The surface covered by the binder, a nanobody, consisted of a helical patch and the neighbouring strands of a stress responsive protein from Spirochaetales. All structures and effects on binding described here came from computer prediction, not laboratory measurement.

Target sequence: MISHNVFFELKNDSEEAVSKLISECHKYLKPIEGIIYFIAGSMHEEHDRDVNVRDYHVATHVTFRNQEAHDKYQIHPLHNEFAERNKDNWKSVRVFDWLPDYNC

Starting nanobody: QVQLQESGGGLVQPGGSLRLSCAASGDISKFLRMGWYRQSPGKQRELVATIQFYGYPYHVYSVKGRFTISRENAKNAWYLQMNSLKPEDTGVYYCHAVLSATAESWGQGTQVTVSS

Residues are numbered sequentially along each chain, not by an antibody scheme. The nanobody's CDR1 and CDR3 loops lay against the target's helical patch, while CDR2 reached from there to the strands. Each mutant was built on, and compared with, the best design so far, termed the incumbent.

The first mutant changed leucine 32 to phenylalanine in CDR1, where the leucine rested against the target's Asn80, Ala83, Glu84 and Lys87. Due to this edit, the predicted interaction was undermined. The mutant could not be placed reliably on the target, possibly because the ring was too bulky for this helical surface.

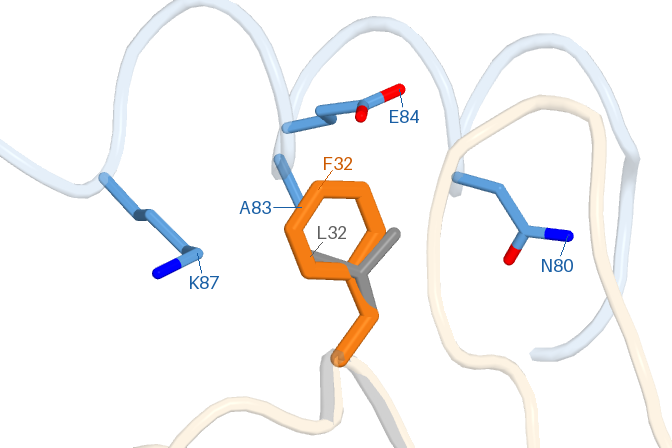
Leucine 32 to phenylalanine, overlaid on the earlier design's pose, with the old side chain gray, the new one orange and the target's Asn80, Ala83, Glu84 and Lys87 blue. Dashes in these pictures mark polar contacts in a single prediction; the text follows the consensus of the predictions, so the two can differ.

In CDR3, the edit valine 98 to threonine replaced a side chain that lay against the target's Asn80. This mutant was modelled as a binder roughly equivalent to the incumbent and was not kept. The similarly shaped threonine only grazed Asn80, suggesting that this contact contributed little.

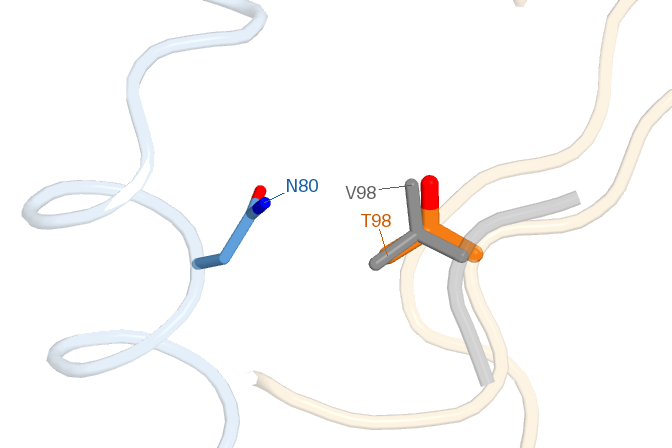
Valine 98 to threonine, with the target's Asn80.

The edit phenylalanine 53 to tyrosine added a hydroxyl to a CDR2 ring lying against the target's Lys87 and Trp90. With it in the sequence, predicted affinity was essentially unchanged, and phenylalanine stayed. The tyrosine contacted Ala83 and Trp90. The binder's Gln52 gained a hydrogen bond to the target's Gln74 backbone, while its Tyr56 left the target's Val95. Either aromatic ring apparently served.

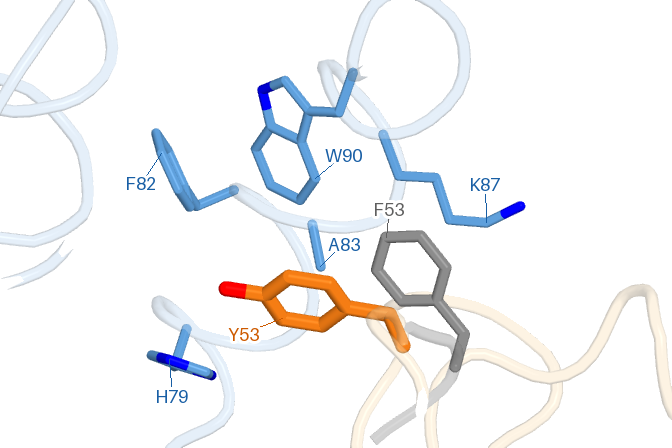
Phenylalanine 53 to tyrosine, with the target's His79, Phe82, Ala83, Lys87 and Trp90.

Serine 100 to glycine removed a CDR3 side chain that only brushed the target's Glu84. The edit left the computed interaction largely undisturbed and was not retained. Glycine made the same marginal contact, so the serine hydroxyl seemed dispensable.

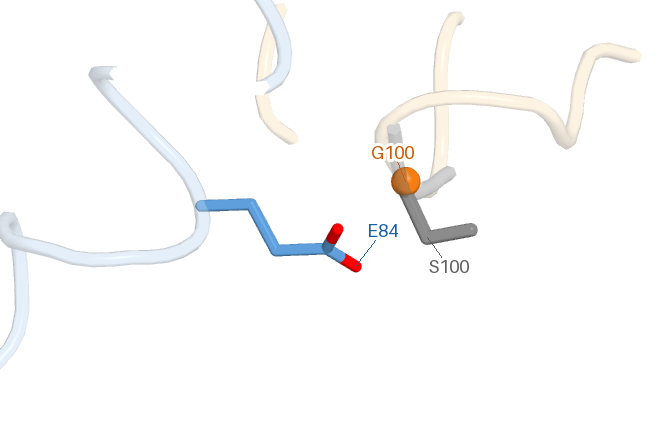
Serine 100 to glycine, with the target's Glu84.

Glutamine 52 to tryptophan altered a CDR2 residue that hydrogen-bonded to the target's Gln74. The mutant behaved in the prediction as an improved binder and became the incumbent. Tryptophan preserved a bond to Gln74 and also settled against His79 and Ala83. Its indole, which combines a hydrogen-bond donor with a broad nonpolar face, probably covered helical surface that glutamine had left open.

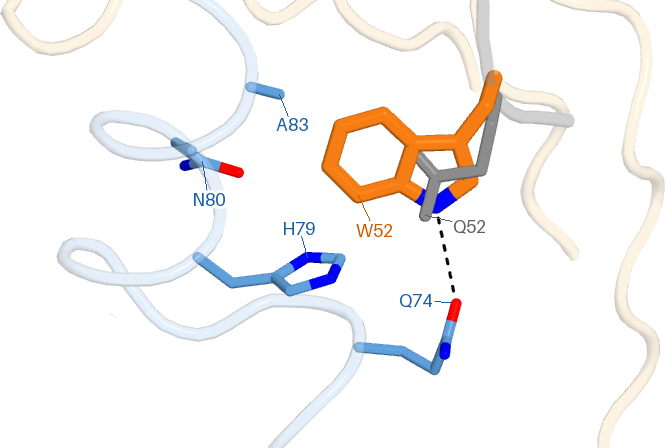
Glutamine 52 to tryptophan, with the target's Gln74, His79, Asn80 and Ala83.

With Trp52 in place, phenylalanine 53 to glutamine replaced the ring adjoining the target's Lys87 and Trp90. Once this edit was present, predicted affinity was much lower. No dependable binding mode emerged. A flexible amide was presumably a poor substitute for an aromatic face beside the tryptophan and the lysine's hydrocarbon stem.

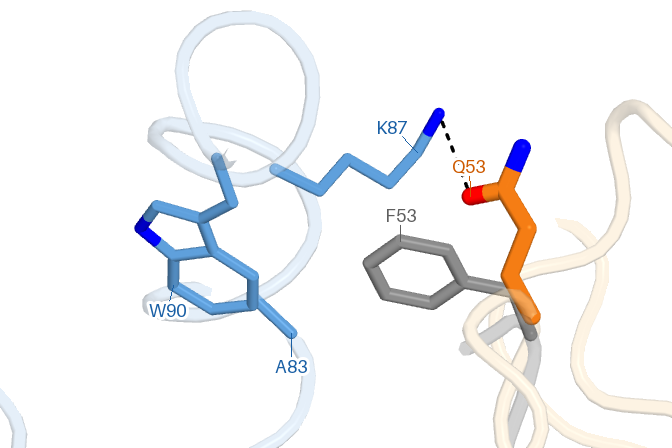
Phenylalanine 53 to glutamine, with the target's Ala83, Lys87 and Trp90.

Another mutant combined tyrosine 56 to glycine in CDR2 with alanine 101 to proline in CDR3. In the incumbent, the tyrosine touched the target's Val95 and hydrogen-bonded to Asp97, while the alanine touched Glu81 and bonded through its backbone to Glu84. Together, the edits severely undermined the modelled interaction. The mutant's position on the target was uncertain. Glycine removes the ring and hydroxyl, and proline lacks a backbone NH, so either could have been responsible.

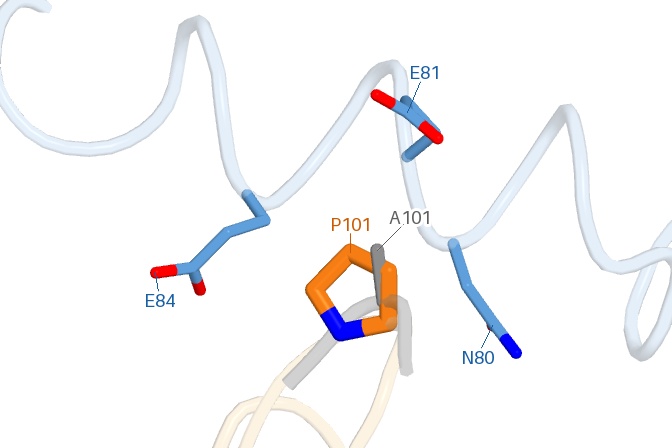
Alanine 101 to proline, with the target's Asn80, Glu81 and Glu84.

Threonine 102 to arginine and glutamate 104 to aspartate were made together in CDR3, where neither original residue contacted the target consistently. The mutant was predicted to be an improved binder, and both edits entered the incumbent. Arg102 only skimmed the target's Glu84, and Asp104 made no stable contact, so contacts did not explain the gain. Added positive charge near an acidic surface may have helped, but neither edit was tested alone.

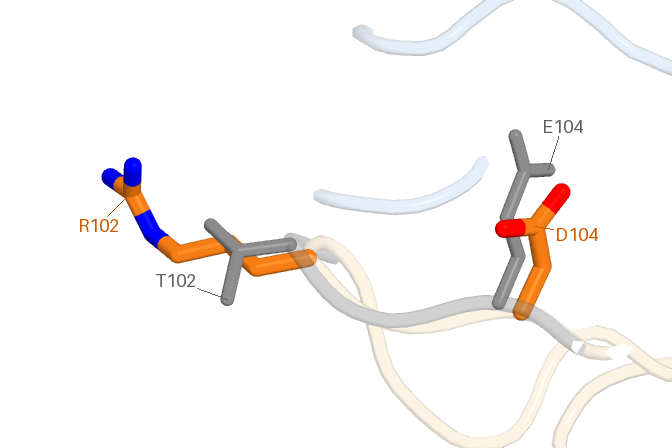
Threonine 102 to arginine and glutamate 104 to aspartate, with no target residue near enough to be drawn.

Serine 100 to proline revisited the CDR3 position at the fringe of the target's Glu84. With this edit, expected affinity was far lower. Proline still grazed Glu84, and the binder's Val98 gained contact with the target's Asn80, but the binder's Ala101 no longer nestled against Glu81 and Glu84. Since glycine had been tolerated, the likely cause was proline's constraint on the loop backbone.

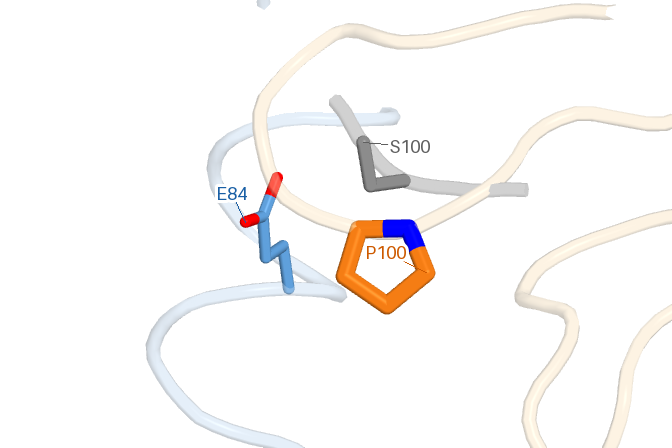
Serine 100 to proline, with the target's Glu84.

Tyrosine 56 to arginine was paired with tyrosine 58 to phenylalanine in CDR2. Tyr56 touched the target's Val95 and hydrogen-bonded to Asp97, while Tyr58 lay against His70 and Asp71 and bonded to Gln67 and Asp71. Due to these edits, the computed interaction was weakened. Arg56 retained Val95 but formed no bond with Asp97, despite their opposite charges. Phe58 met His70, Asp71 and Gln74 without hydrogen bonding, and the binder's Tyr54 lost contact with the target's Trp90. The missing polar bonds were a plausible cause, although the edits' effects could not be separated.

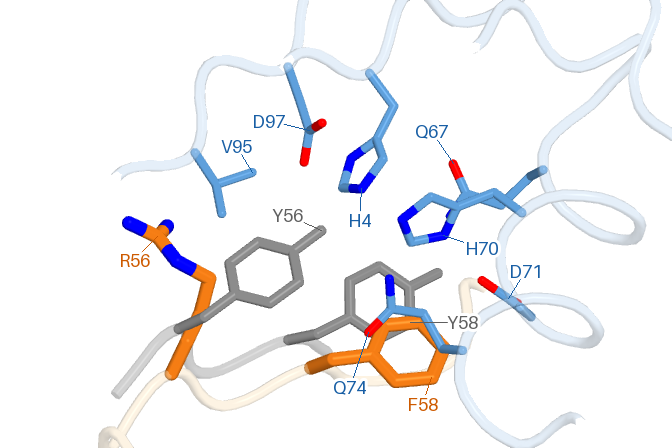
Tyrosine 56 to arginine and tyrosine 58 to phenylalanine, with the target's His4, Gln67, His70, Asp71, Gln74, Val95 and Asp97.

Leucine 32 to phenylalanine was then combined with phenylalanine 53 to leucine. The original leucine contacted the target's Asn80, Ala83 and Lys87, and the original phenylalanine Lys87 and Trp90. This mutant was modelled as a severely compromised binder. It could not be docked with any certainty. Exchanging the side chains preserved overall composition, but evidently not the fit, and the share of each edit was unresolved.

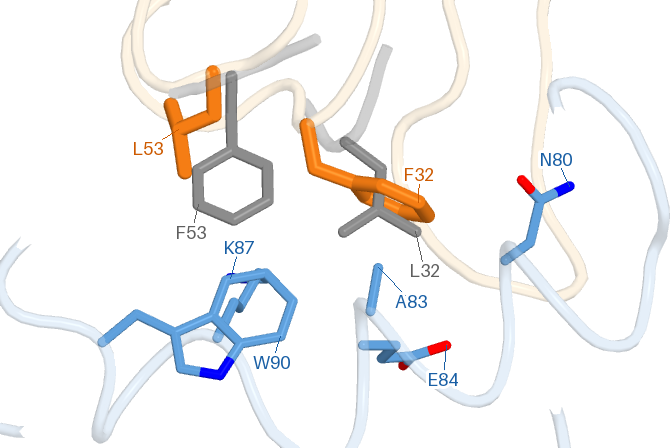
Leucine 32 to phenylalanine and phenylalanine 53 to leucine, with the target's Asn80, Ala83, Glu84, Lys87 and Trp90.

Serine 100 to aspartate again replaced the CDR3 residue that lightly touched the target's Glu84. Once aspartate was in the sequence, predicted affinity was lower. Its carboxylate sat close to that of Glu84, making charge repulsion the probable explanation.

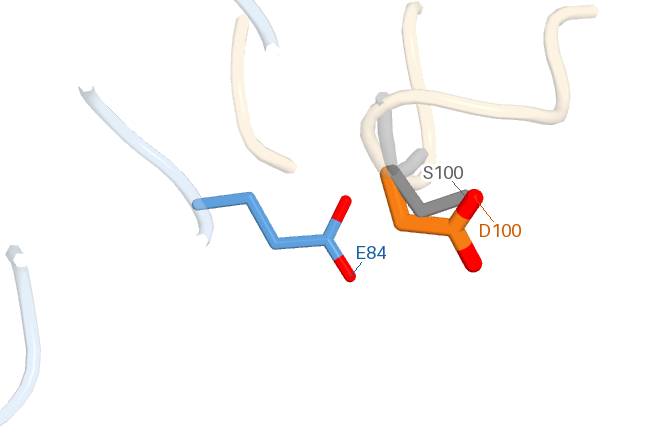
Serine 100 to aspartate, with the target's Glu84.

Tyrosine 58 to asparagine shortened the CDR2 side chain that hydrogen-bonded to the target's Gln67 and Asp71 and leaned on His70 and Asp71. The edit greatly reinforced the predicted interaction, and the mutant became the incumbent. Asn58 bonded to Gln67, His70 and Asp71 while contacting His70 and Gln74. The binder's Tyr56 gained contact with the target's His70 and Asp97, and the binder's His59 formed a backbone hydrogen bond to Gln67, although Tyr54 lost touch with the target's Trp90. The compact amide, both donor and acceptor, probably let the loop sit closer to this polar helix.

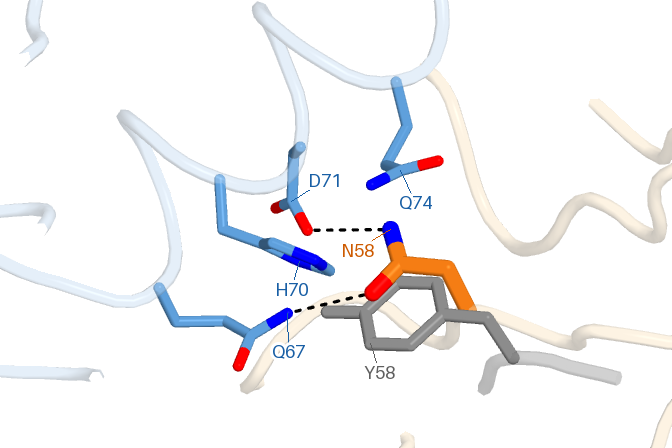
Tyrosine 58 to asparagine, with the target's Gln67, His70, Asp71 and Gln74.

Arginine 33 to glutamine altered a CDR1 residue that lay along the target's Ile75 and hydrogen-bonded to Asn80 and the Gln74 backbone. The mutant behaved as a compromised binder in the prediction. Glutamine kept only the backbone bond. The binder's Leu32 lost the target's Asn80 and Ala83, and its Asn58 lost Gln74, although Trp52 reached Asn80 and Tyr54 reached Trp90. Arginine's length and multiple donors seemed necessary to span this site.

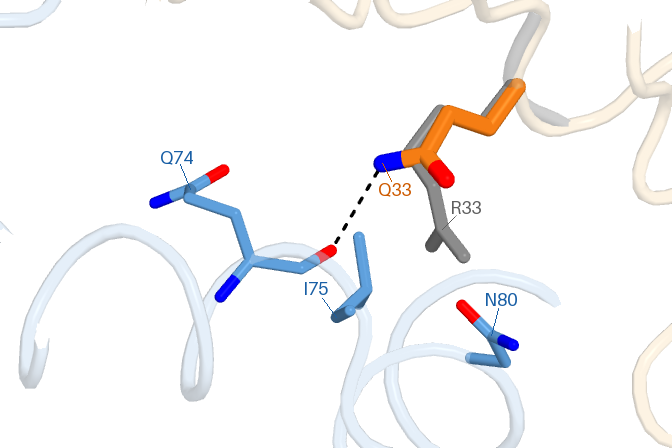
Arginine 33 to glutamine, with the target's Gln74, Ile75 and Asn80.

Phenylalanine 53 to glycine deleted the CDR2 ring beside the target's Lys87 and Trp90. With this edit, computed affinity was much lower. Glycine made no lasting contact, and although the binder's Tyr54 met Trp90, its Leu47, Asn58 and Val60 lost the target's Ile75, Gln74 and Asp71, respectively. These distant losses suggested that the ring helped to seat the whole nanobody.

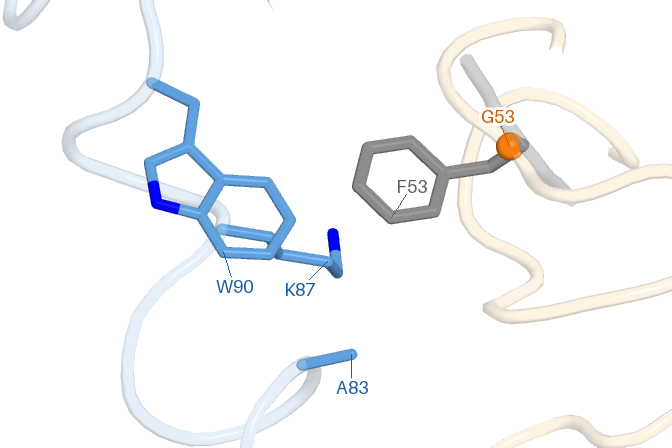
Phenylalanine 53 to glycine, with the target's Ala83, Lys87 and Trp90.

Leucine 32 to phenylalanine was retested alone in the Asn58 incumbent, where the leucine contacted the target's Asn80, Ala83, Glu84 and Lys87. Due to the edit, the modelled interaction was undermined. The ring kept Ala83, Glu84 and Lys87 but lost Asn80, while the binder's Asn58 and Val60 parted from the target's Gln74 and Asp71. As in the earlier mutants, the larger side chain appeared to fit poorly.

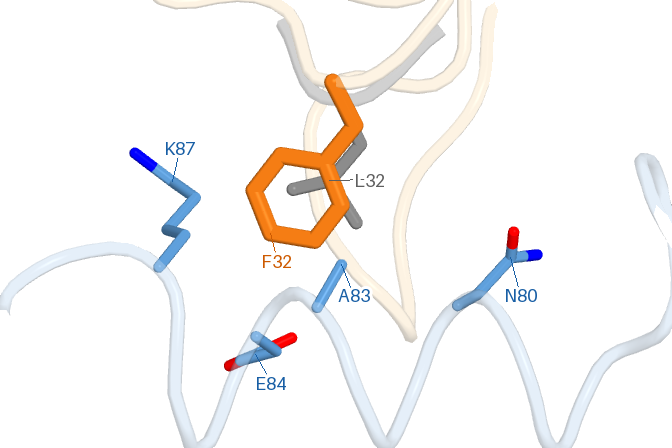
Leucine 32 to phenylalanine, with the target's Asn80, Ala83, Glu84 and Lys87.

Tyrosine 56 to phenylalanine removed the hydroxyl from a CDR2 residue that now contacted the target's His4, His70, Gln74, Val95 and Asp97 and hydrogen-bonded to His70 and Asp97. The mutant was predicted to be a severely compromised binder. Phenylalanine touched only Val93 and Val95. The binder's Asn58 lost its bond to the target's Gln67 and all contact with His70, while Tyr54 gained Trp90. The hydroxyl probably anchored the ring between helix and strand, and thereby supported Asn58.

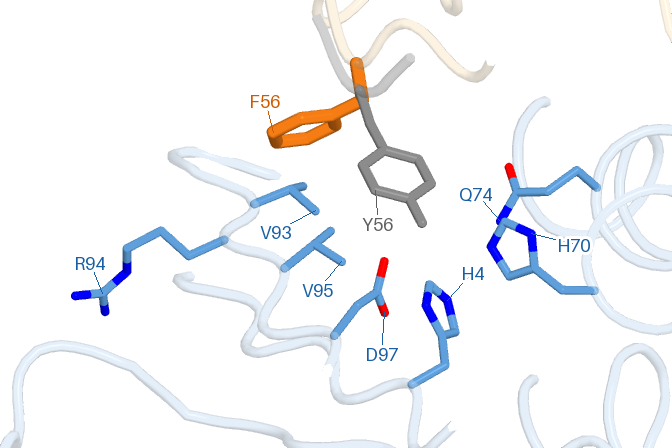
Tyrosine 56 to phenylalanine, with the target's His4, His70, Gln74, Val93, Arg94, Val95 and Asp97.

The best design overall carried glutamine 52 to tryptophan, tyrosine 58 to asparagine, threonine 102 to arginine and glutamate 104 to aspartate. It was predicted to bind far better than the starting nanobody, with a confidently modelled interface.

Final nanobody: QVQLQESGGGLVQPGGSLRLSCAASGDISKFLRMGWYRQSPGKQRELVATIWFYGYPNHVYSVKGRFTISRENAKNAWYLQMNSLKPEDTGVYYCHAVLSARADSWGQGTQVTVSS

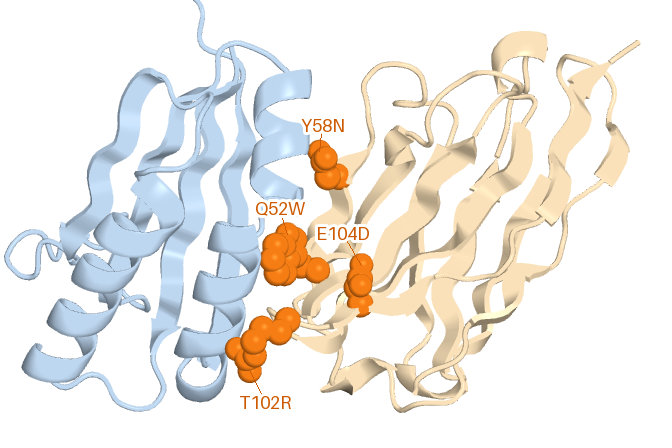
The whole final complex, with the target pale blue, the binder pale orange and the side chains that differ from the start as orange spheres.

For this target, the predictions favored an interface carried mainly by CDR2. They preferred a compact amide at binder position 58, facing the target's Gln67, His70 and Asp71, and a tyrosine at 56 to bridge His70 and Asp97. Tryptophan at 52 supplied both a bond to Gln74 and coverage of His79 and Ala83, while 53 needed an aromatic ring beside Trp90. In CDR1, leucine at 32 suited the surface from Asn80 to Lys87, and arginine at 33 spanned Gln74, Ile75 and Asn80. In CDR3, Ala101 provided a backbone bond to the target's Glu84, serine or glycine sufficed at 100, and Arg102 and Asp104 were supported only as a pair. The predictions disfavored phenylalanine at 32, glutamine at 33, loss of the ring at 53 or the hydroxyl at 56, and proline or negative charge at 100.